# Stepwise edits to a nanobody against RsfS

The target was the ribosomal silencing factor RsfS from Candidatus Midichloria mitochondrii.

Target sequence: MKDIEYIKDVILNSLDQDQAEDIKVCDLTNKMDFARYLVIASGRSNRHVASLIENLMERLKNINILSTASGLEEANWVLLDAGDIVVNAFIPEYRALYKLEELWG

Starting nanobody, numbered sequentially along the chain: QVQLVESGGGLVQAGDSLRLSCAASGRLFAFQDIAWFRQAPGKEREFVAAIGFFGGPEYYADSVRGRFTISKDNAKNTVNLRMNSLKSEDTAIYYCAARLAPYGPDVYSSSDYEYWGQGTQVTVSS

Computed backbone of the complex, before any changes:
Amino acid sequence: MKDIEYIKDVILNSLDQDQAEDIKVCDLTNKMDFARYLVIASGRSNRHVASLIENLMERLKNINILSTASGLEEANWVLLDAGDIVVNAFIPEYRALYKLEELWG
Amino acid sequence: QVQLVESGGGLVQAGDSLRLSCAASGRLFAFQDIAWFRQAPGKEREFVAAIGFFGGPEYYADSVRGRFTISKDNAKNTVNLRMNSLKSEDTAIYYCAARLAPYGPDVYSSSDYEYWGQGTQVTVSS
């Protein structure tokens, strides 16, 4: 079993390698119980957002971590549920609209 | 998997108030858009109100704006619809519906909602 800090590093490295912008990690310990970490990032376009998440899903699969994506078809915002870590990738307009990182810091 | 159970319907007089509740399940409740739709006999299902993930933003049909208030209680996994100044045209079966928030801000189309409750009857007599 991979520990959660290793999985977090795989996620952050994947997003960075694929040139995601403004990557932010919110530690949800003792704040919410749906996940340990919330990761938020921007892509330059819908296509870039989709590829960020699709590539991340593949890299997680290579380390035996199952994940489920929502929103890939339109990709204004894609949510990736990786269990203890939830990743959200947005085009900047949608990120500004929803302001997820302001809810927890 | 999301399960939705509506409650709070009933028979009331015009001008009365009523509170509907939608109990929702699911680990990612905080990320769900929750909407109320209604359907009167012989009519198409129509949008009433919606509330986005984490308790905002709120959306209302023009016919209910100013009279109905939607709210979300993340601690209880519930969405409430407070209906004030009820009119006979508000008579309908009210349905709670849910979708995961990545559908974006367009909350009005019933076809975008994957999960539906059984409905609760609201009847407003004059």

All structures and binding outcomes described here came from computational prediction, not from measurement.

## Step 1: F31S

The CDR1 edit F31S was predicted to bind worse than the starting design, which served as the first reference. The binder's F31 had packed against the target's F34 and L79, whereas the serine variant could not be placed on the target with confidence. A small polar side chain was probably a poor substitute for an aromatic ring on this hydrophobic surface. The edit was dropped.

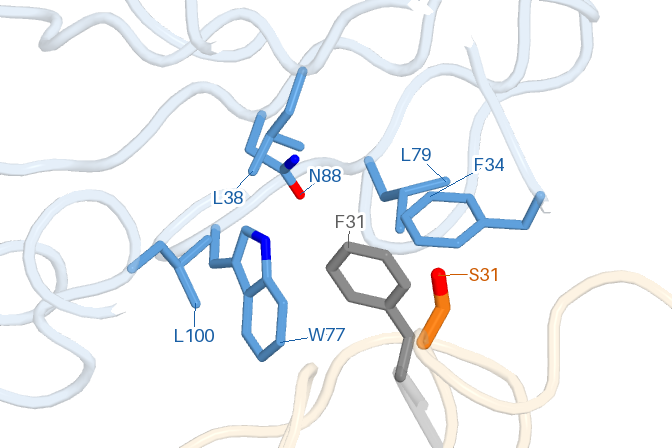
F31S, with the old side chain in gray, the new one in orange and target residues, including F34, W77 and L79, in blue. Each close-up shows one of several predicted models, with close polar atoms joined by dashes; only those that persist from model to model count as bonds in the text.

## Step 2: F54A

Predicted affinity increased with F54A in CDR2. The phenylalanine had lain against the target's F34, L103 and W104, while alanine only grazed L103. Meanwhile, the binder's A30 and F31 both reached target W104, and its P102 met target L79. Removing the ring may have let CDR1 settle onto the tryptophan. This design became the reference.

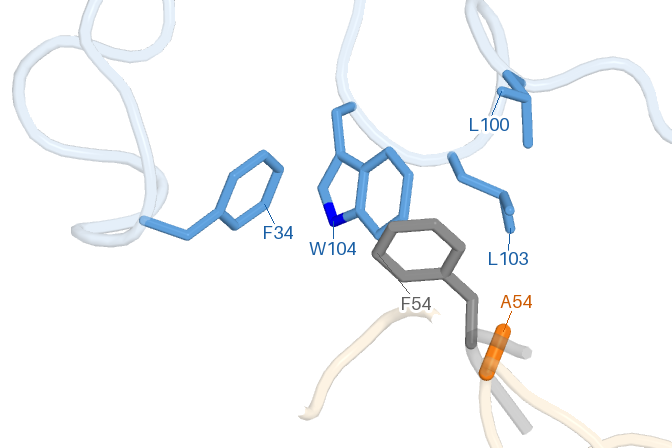
F54A beside target residues F34, L100, L103 and W104.

## Step 3: P102V

P102V, in CDR3, was predicted to stabilize the complex greatly. Proline had contacted the target's W77 and L79; valine rested on S70 and W77. Elsewhere, binder F31 gained target V86, binder A54 packed against target L103, and binder Y103 reached target G71, although binder L28 left target F34. A compact branched side chain, free of proline's backbone constraint, plausibly seated the loop better on these strands. The reference now carried F54A/P102V.

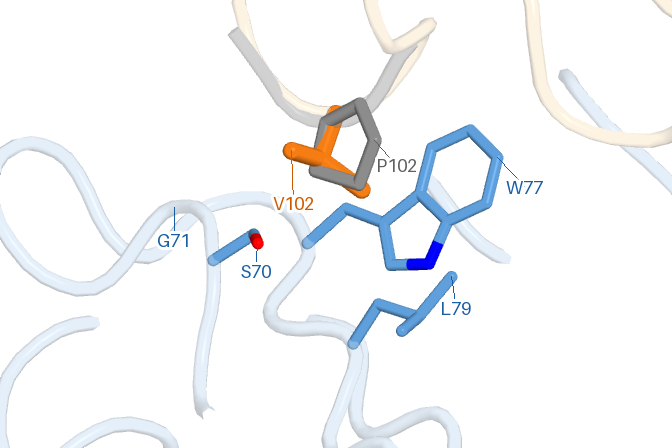
P102V with the target's S70, G71, W77 and L79.

## Step 4: F53P

With F53P in CDR2, predicted affinity was essentially unchanged. Proline retained the phenylalanine's contacts with the target's W77, Y98 and L100, but not L103. The binder's P57 picked up target L97 and Y98, its F31 exchanged target W77 for L38, and its Y103 lost target G71. Gains and losses appeared to cancel in this background, and F53 was retained.

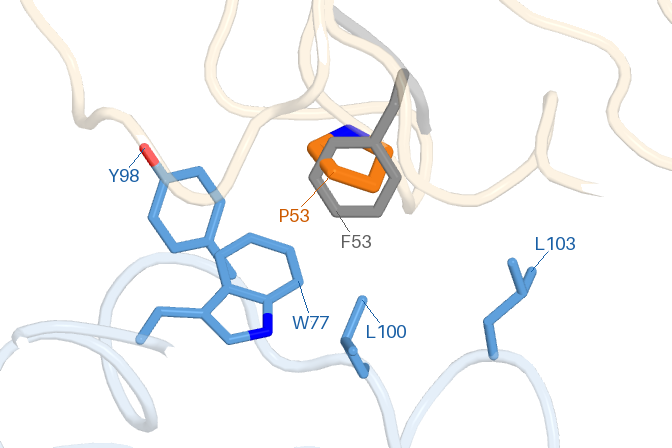
F53P among target residues W77, Y98, L100 and L103.

## Step 5: S109D

The CDR3 edit S109D was predicted to bind about as well as the reference. Neither serine nor aspartate made a persistent contact with the target, so the added charge presumably had no partner to attract or repel. It was not carried forward.

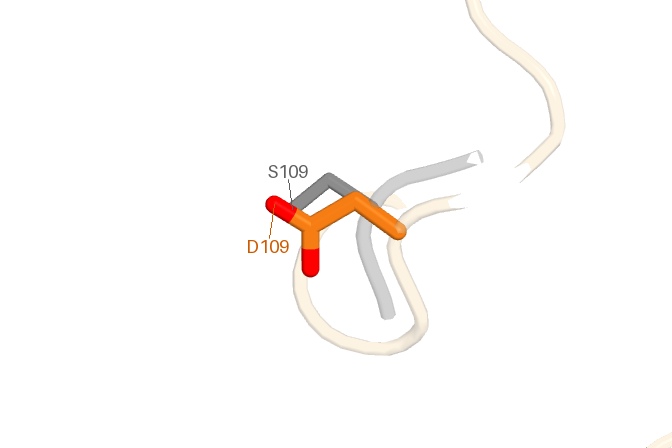
S109D, with no target residue near enough to be drawn.

## Step 6: F31S

Applied to the F54A/P102V reference, F31S was predicted to destabilize the complex severely. By this stage the binder's F31 lay against the target's F34, W77, L79, V86, L100 and W104. Serine only brushed L79 and W104. A new contact between binder F53 and target W104 evidently could not make up for emptying this hydrophobic pocket, and the reference stood.

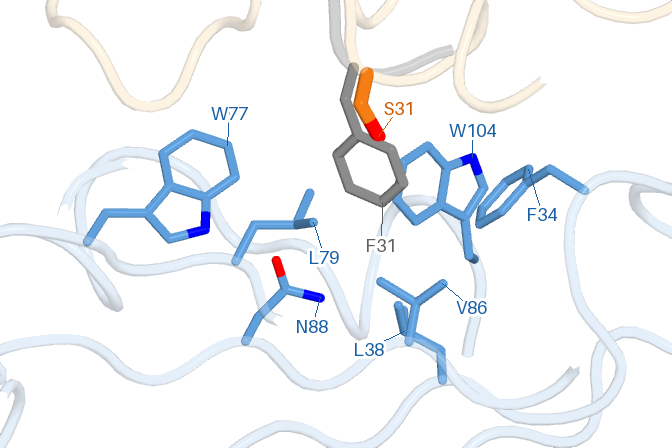
F31S amid target residues including F34, W77, L79, V86 and W104.

## Step 7: V102W

Predicted affinity decreased sharply with V102W. Tryptophan kept the valine's contacts with the target's S70 and W77 and extended to G71, which the binder's Y103 no longer touched. The backbone of binder A101 also formed a hydrogen bond to target Y98. Despite these additions, the indole was probably too bulky for a site that suited valine, and V102 stayed.

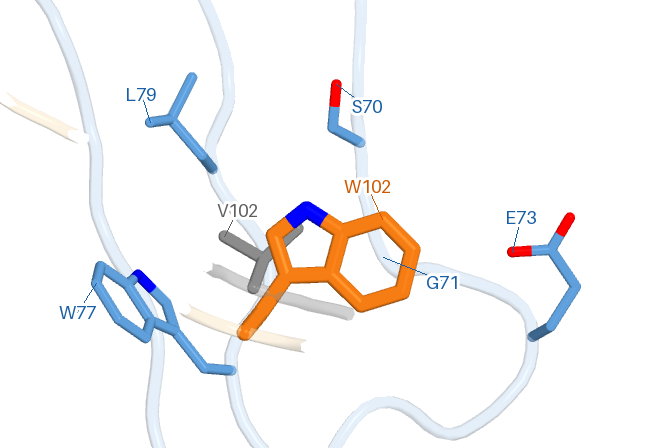
V102W near the target's S70, G71, E73, W77 and L79.

## Step 8: G104P

G104P, in CDR3, was predicted to leave the stability of the complex much as it was. Glycine had made no lasting target contact, and proline packed against the target's E74. The loop seemed to tolerate a more rigid residue here without profiting from the contact. The edit was set aside.

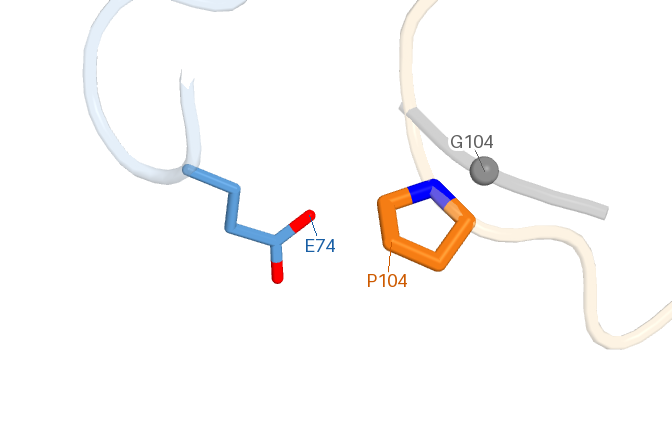
G104P next to target residue E74.

## Step 9: F53V

The F53V variant was predicted to bind neither better nor worse. Where phenylalanine had packed against the target's W77, Y98, L100 and L103, valine only skimmed W77, L100 and L103, and binder A30 lost target F34. That so much packing could go at little cost suggested that the ring at 53 was not essential in this reference, which remained unchanged.

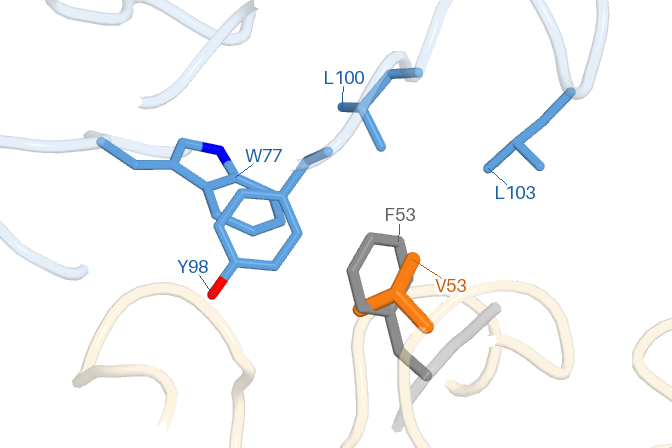
F53V facing the target's W77, Y98, L100 and L103.

## Step 10: L28I

L28I, in CDR1, was predicted to destabilize the complex. Leucine had packed against the target's D81, whereas isoleucine made only glancing contact with L79 and D81. The isomers are similarly hydrophobic, so shape was the likelier cause: branching nearer the backbone may have prevented a close fit. Leucine was kept.

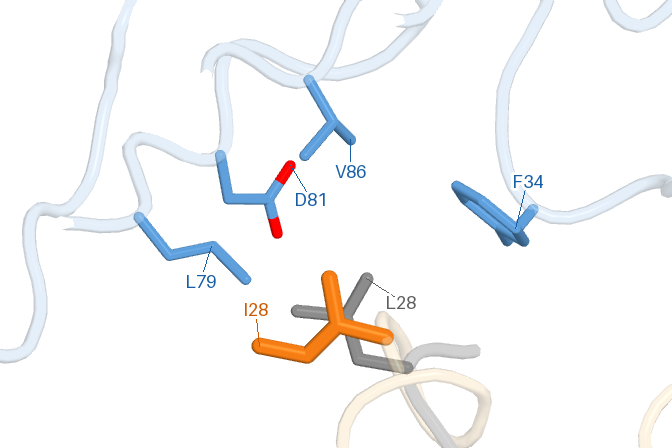
L28I with target residues F34, L79, D81 and V86.

## Step 11: F31A

F31A was predicted to bind far worse than the reference. Of the pocket that phenylalanine had filled, from the target's F34 and W77 through L79, V86 and L100 to W104, alanine reached only W104. Binder L28 moved from target D81 to F34, and binder F53 gained target W104. Because nonpolar alanine fared poorly as serine had, lost volume seemed to matter more than added polarity. The edit was discarded.

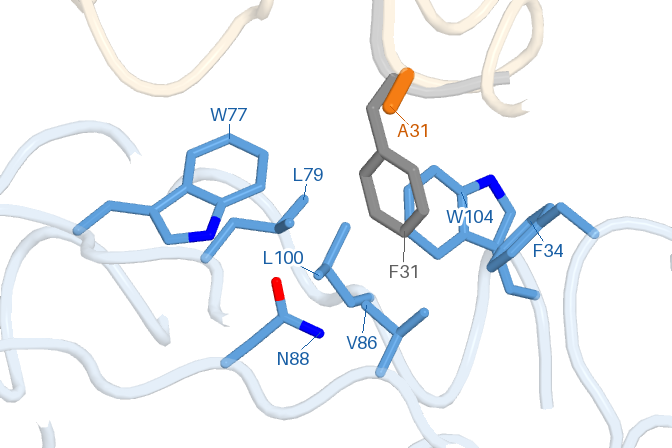
F31A surrounded by target residues including F34, W77, L79, V86 and W104.

## Step 12: G104D

G104D was predicted to stabilize the complex. Unlike the glycine, which had no regular partner, aspartate lightly touched the target's Y98, while binder F53 lost target L103. These small changes did not explain the gain. An effect on the conformation of CDR3 was possible, though simple stiffening was unlikely to be enough, since proline had been neutral. The reference became F54A/P102V/G104D.

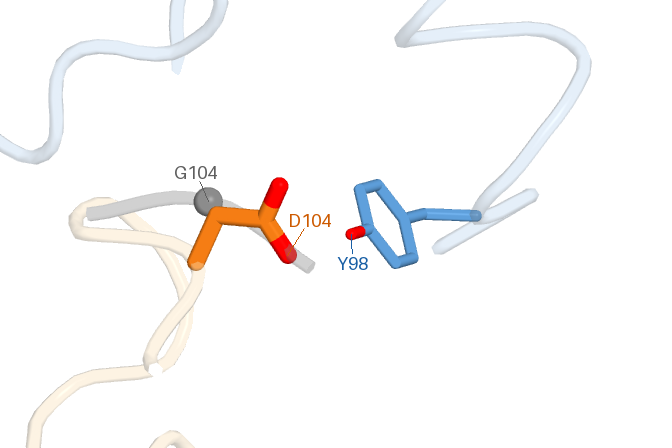
G104D alongside target residue Y98.

## Step 13: A30V

A large decrease in predicted affinity followed the CDR1 edit A30V. Valine contacted the same target residues as alanine, F34 and W104. However, the binder's R27 shifted its packing from target G83 to F34, and its D104 came close to the like-charged target E74. The extra methyl groups may have crowded the aromatic rings and nudged the binder into a less favorable position. Alanine remained.

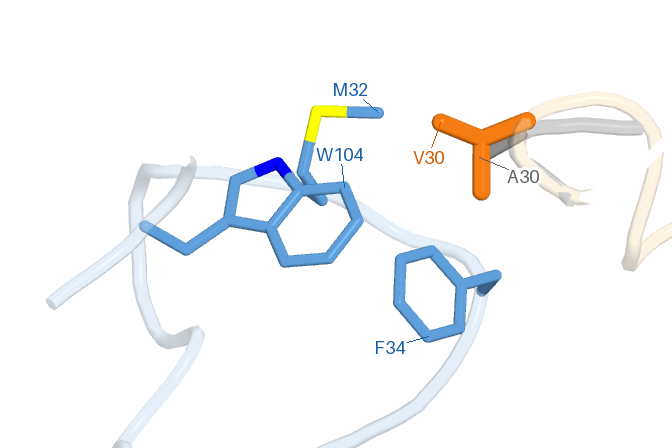
A30V against the target's M32, F34 and W104.

## Step 14: F31V

F31V was predicted to destabilize the complex markedly. Valine held on to the target's W104 but lost F34, W77, L79 and V86, and the binder shifted on the target. Packing disappeared between binder R27 and target G83, binder L28 and target D81, and binder Y103 and target S70. The binder's D104 also pressed against target E74, bringing negative charges together. Even a branched hydrophobic residue was apparently too small to anchor CDR1, so F31 was kept.

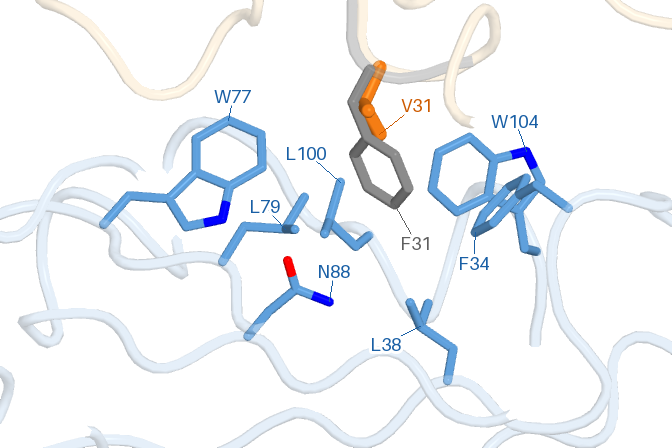
F31V with target residues including F34, L38, W77, L79 and W104.

## Step 15: E58T

The CDR2 edit E58T was predicted to bind much worse. Neither glutamate nor threonine was in sustained contact with the target, and the only change at the interface was that binder R27 packed on target F34 instead of G83. The contacts did not account for so large a loss, which might have reflected an indirect effect on loop shape or overall charge. The edit was not adopted.

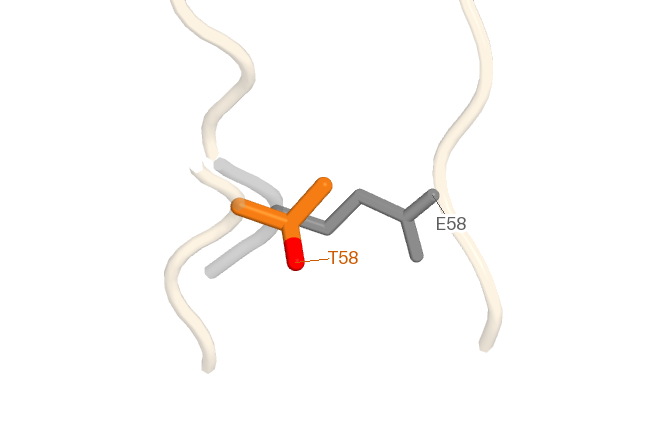
E58T, which has no target residue close enough to be shown.

## Step 16: F53P

In the F54A/P102V/G104D reference, F53P decreased predicted affinity. Proline kept the phenylalanine's contacts with the target's W77 and Y98 but lost L100. Binder F31 gained target L38 and L100, binder L28 lost target D81, and binder R27 moved its packing from target G83 to F34. The same edit had been neutral in step 4, where proline still reached L100 and binder P57 added contacts, so its cost appeared to depend on the surrounding design. The reference was retained.

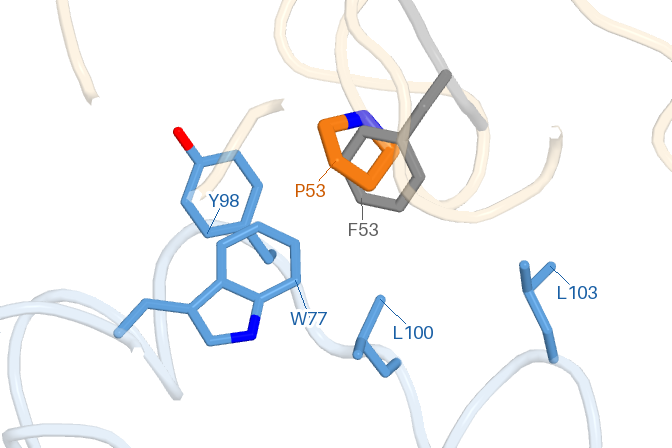
F53P beside the target's W77, Y98, L100 and L103.

## The final design

The best design overall carried F54A/P102V/G104D. It was predicted to bind far better than the starting nanobody, and its interface was modelled with confidence.

Final sequence: QVQLVESGGGLVQAGDSLRLSCAASGRLFAFQDIAWFRQAPGKEREFVAAIGFAGGPEYYADSVRGRFTISKDNAKNTVNLRMNSLKSEDTAIYYCAARLAVYDPDVYSSSDYEYWGQGTQVTVSS

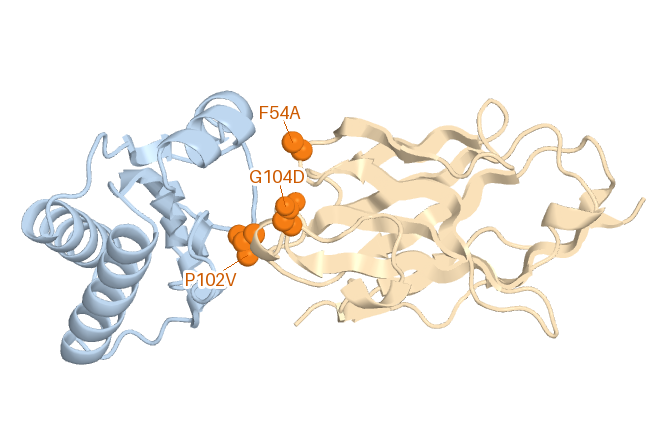
The final complex, with the target in pale blue, the binder in pale orange and the side chains that differ from the start as orange spheres.

## What the predictions favor against RsfS

The predictions favored a large hydrophobic anchor at binder position 31, where phenylalanine filled the pocket formed by the target's F34, W77, L79, V86 and W104. Its neighbors needed a precise fit: alanine at 30 against target F34 and W104, and leucine at 28 against target D81. The binder's R27 added a salt bridge to target D81 and hydrogen bonds to the backbone of target F34 and G83, although no edit tested its contribution.

In CDR2, alanine was favored over phenylalanine at 54, next to target L103. Phenylalanine at 53 covered target W77, Y98 and L100; smaller residues were sometimes tolerated there but never improved predicted binding. In CDR3, compact valine at 102 suited target S70 and W77, flanked by the binder's A101 on W77 and Y103 on S70. Aspartate at binder position 104 and glutamate at 58 were also preferred, for reasons the contacts left unclear.

The predictions argued against shrinking the binder's F31, adding bulk at 30, placing tryptophan at 102, or replacing L28 with isoleucine or E58 with threonine. Shifts that brought binder D104 toward target E74 also accompanied large losses in predicted affinity. Overall, the modelled target favored a well-filled aromatic pocket, with the side chains around it small enough to let the anchor settle.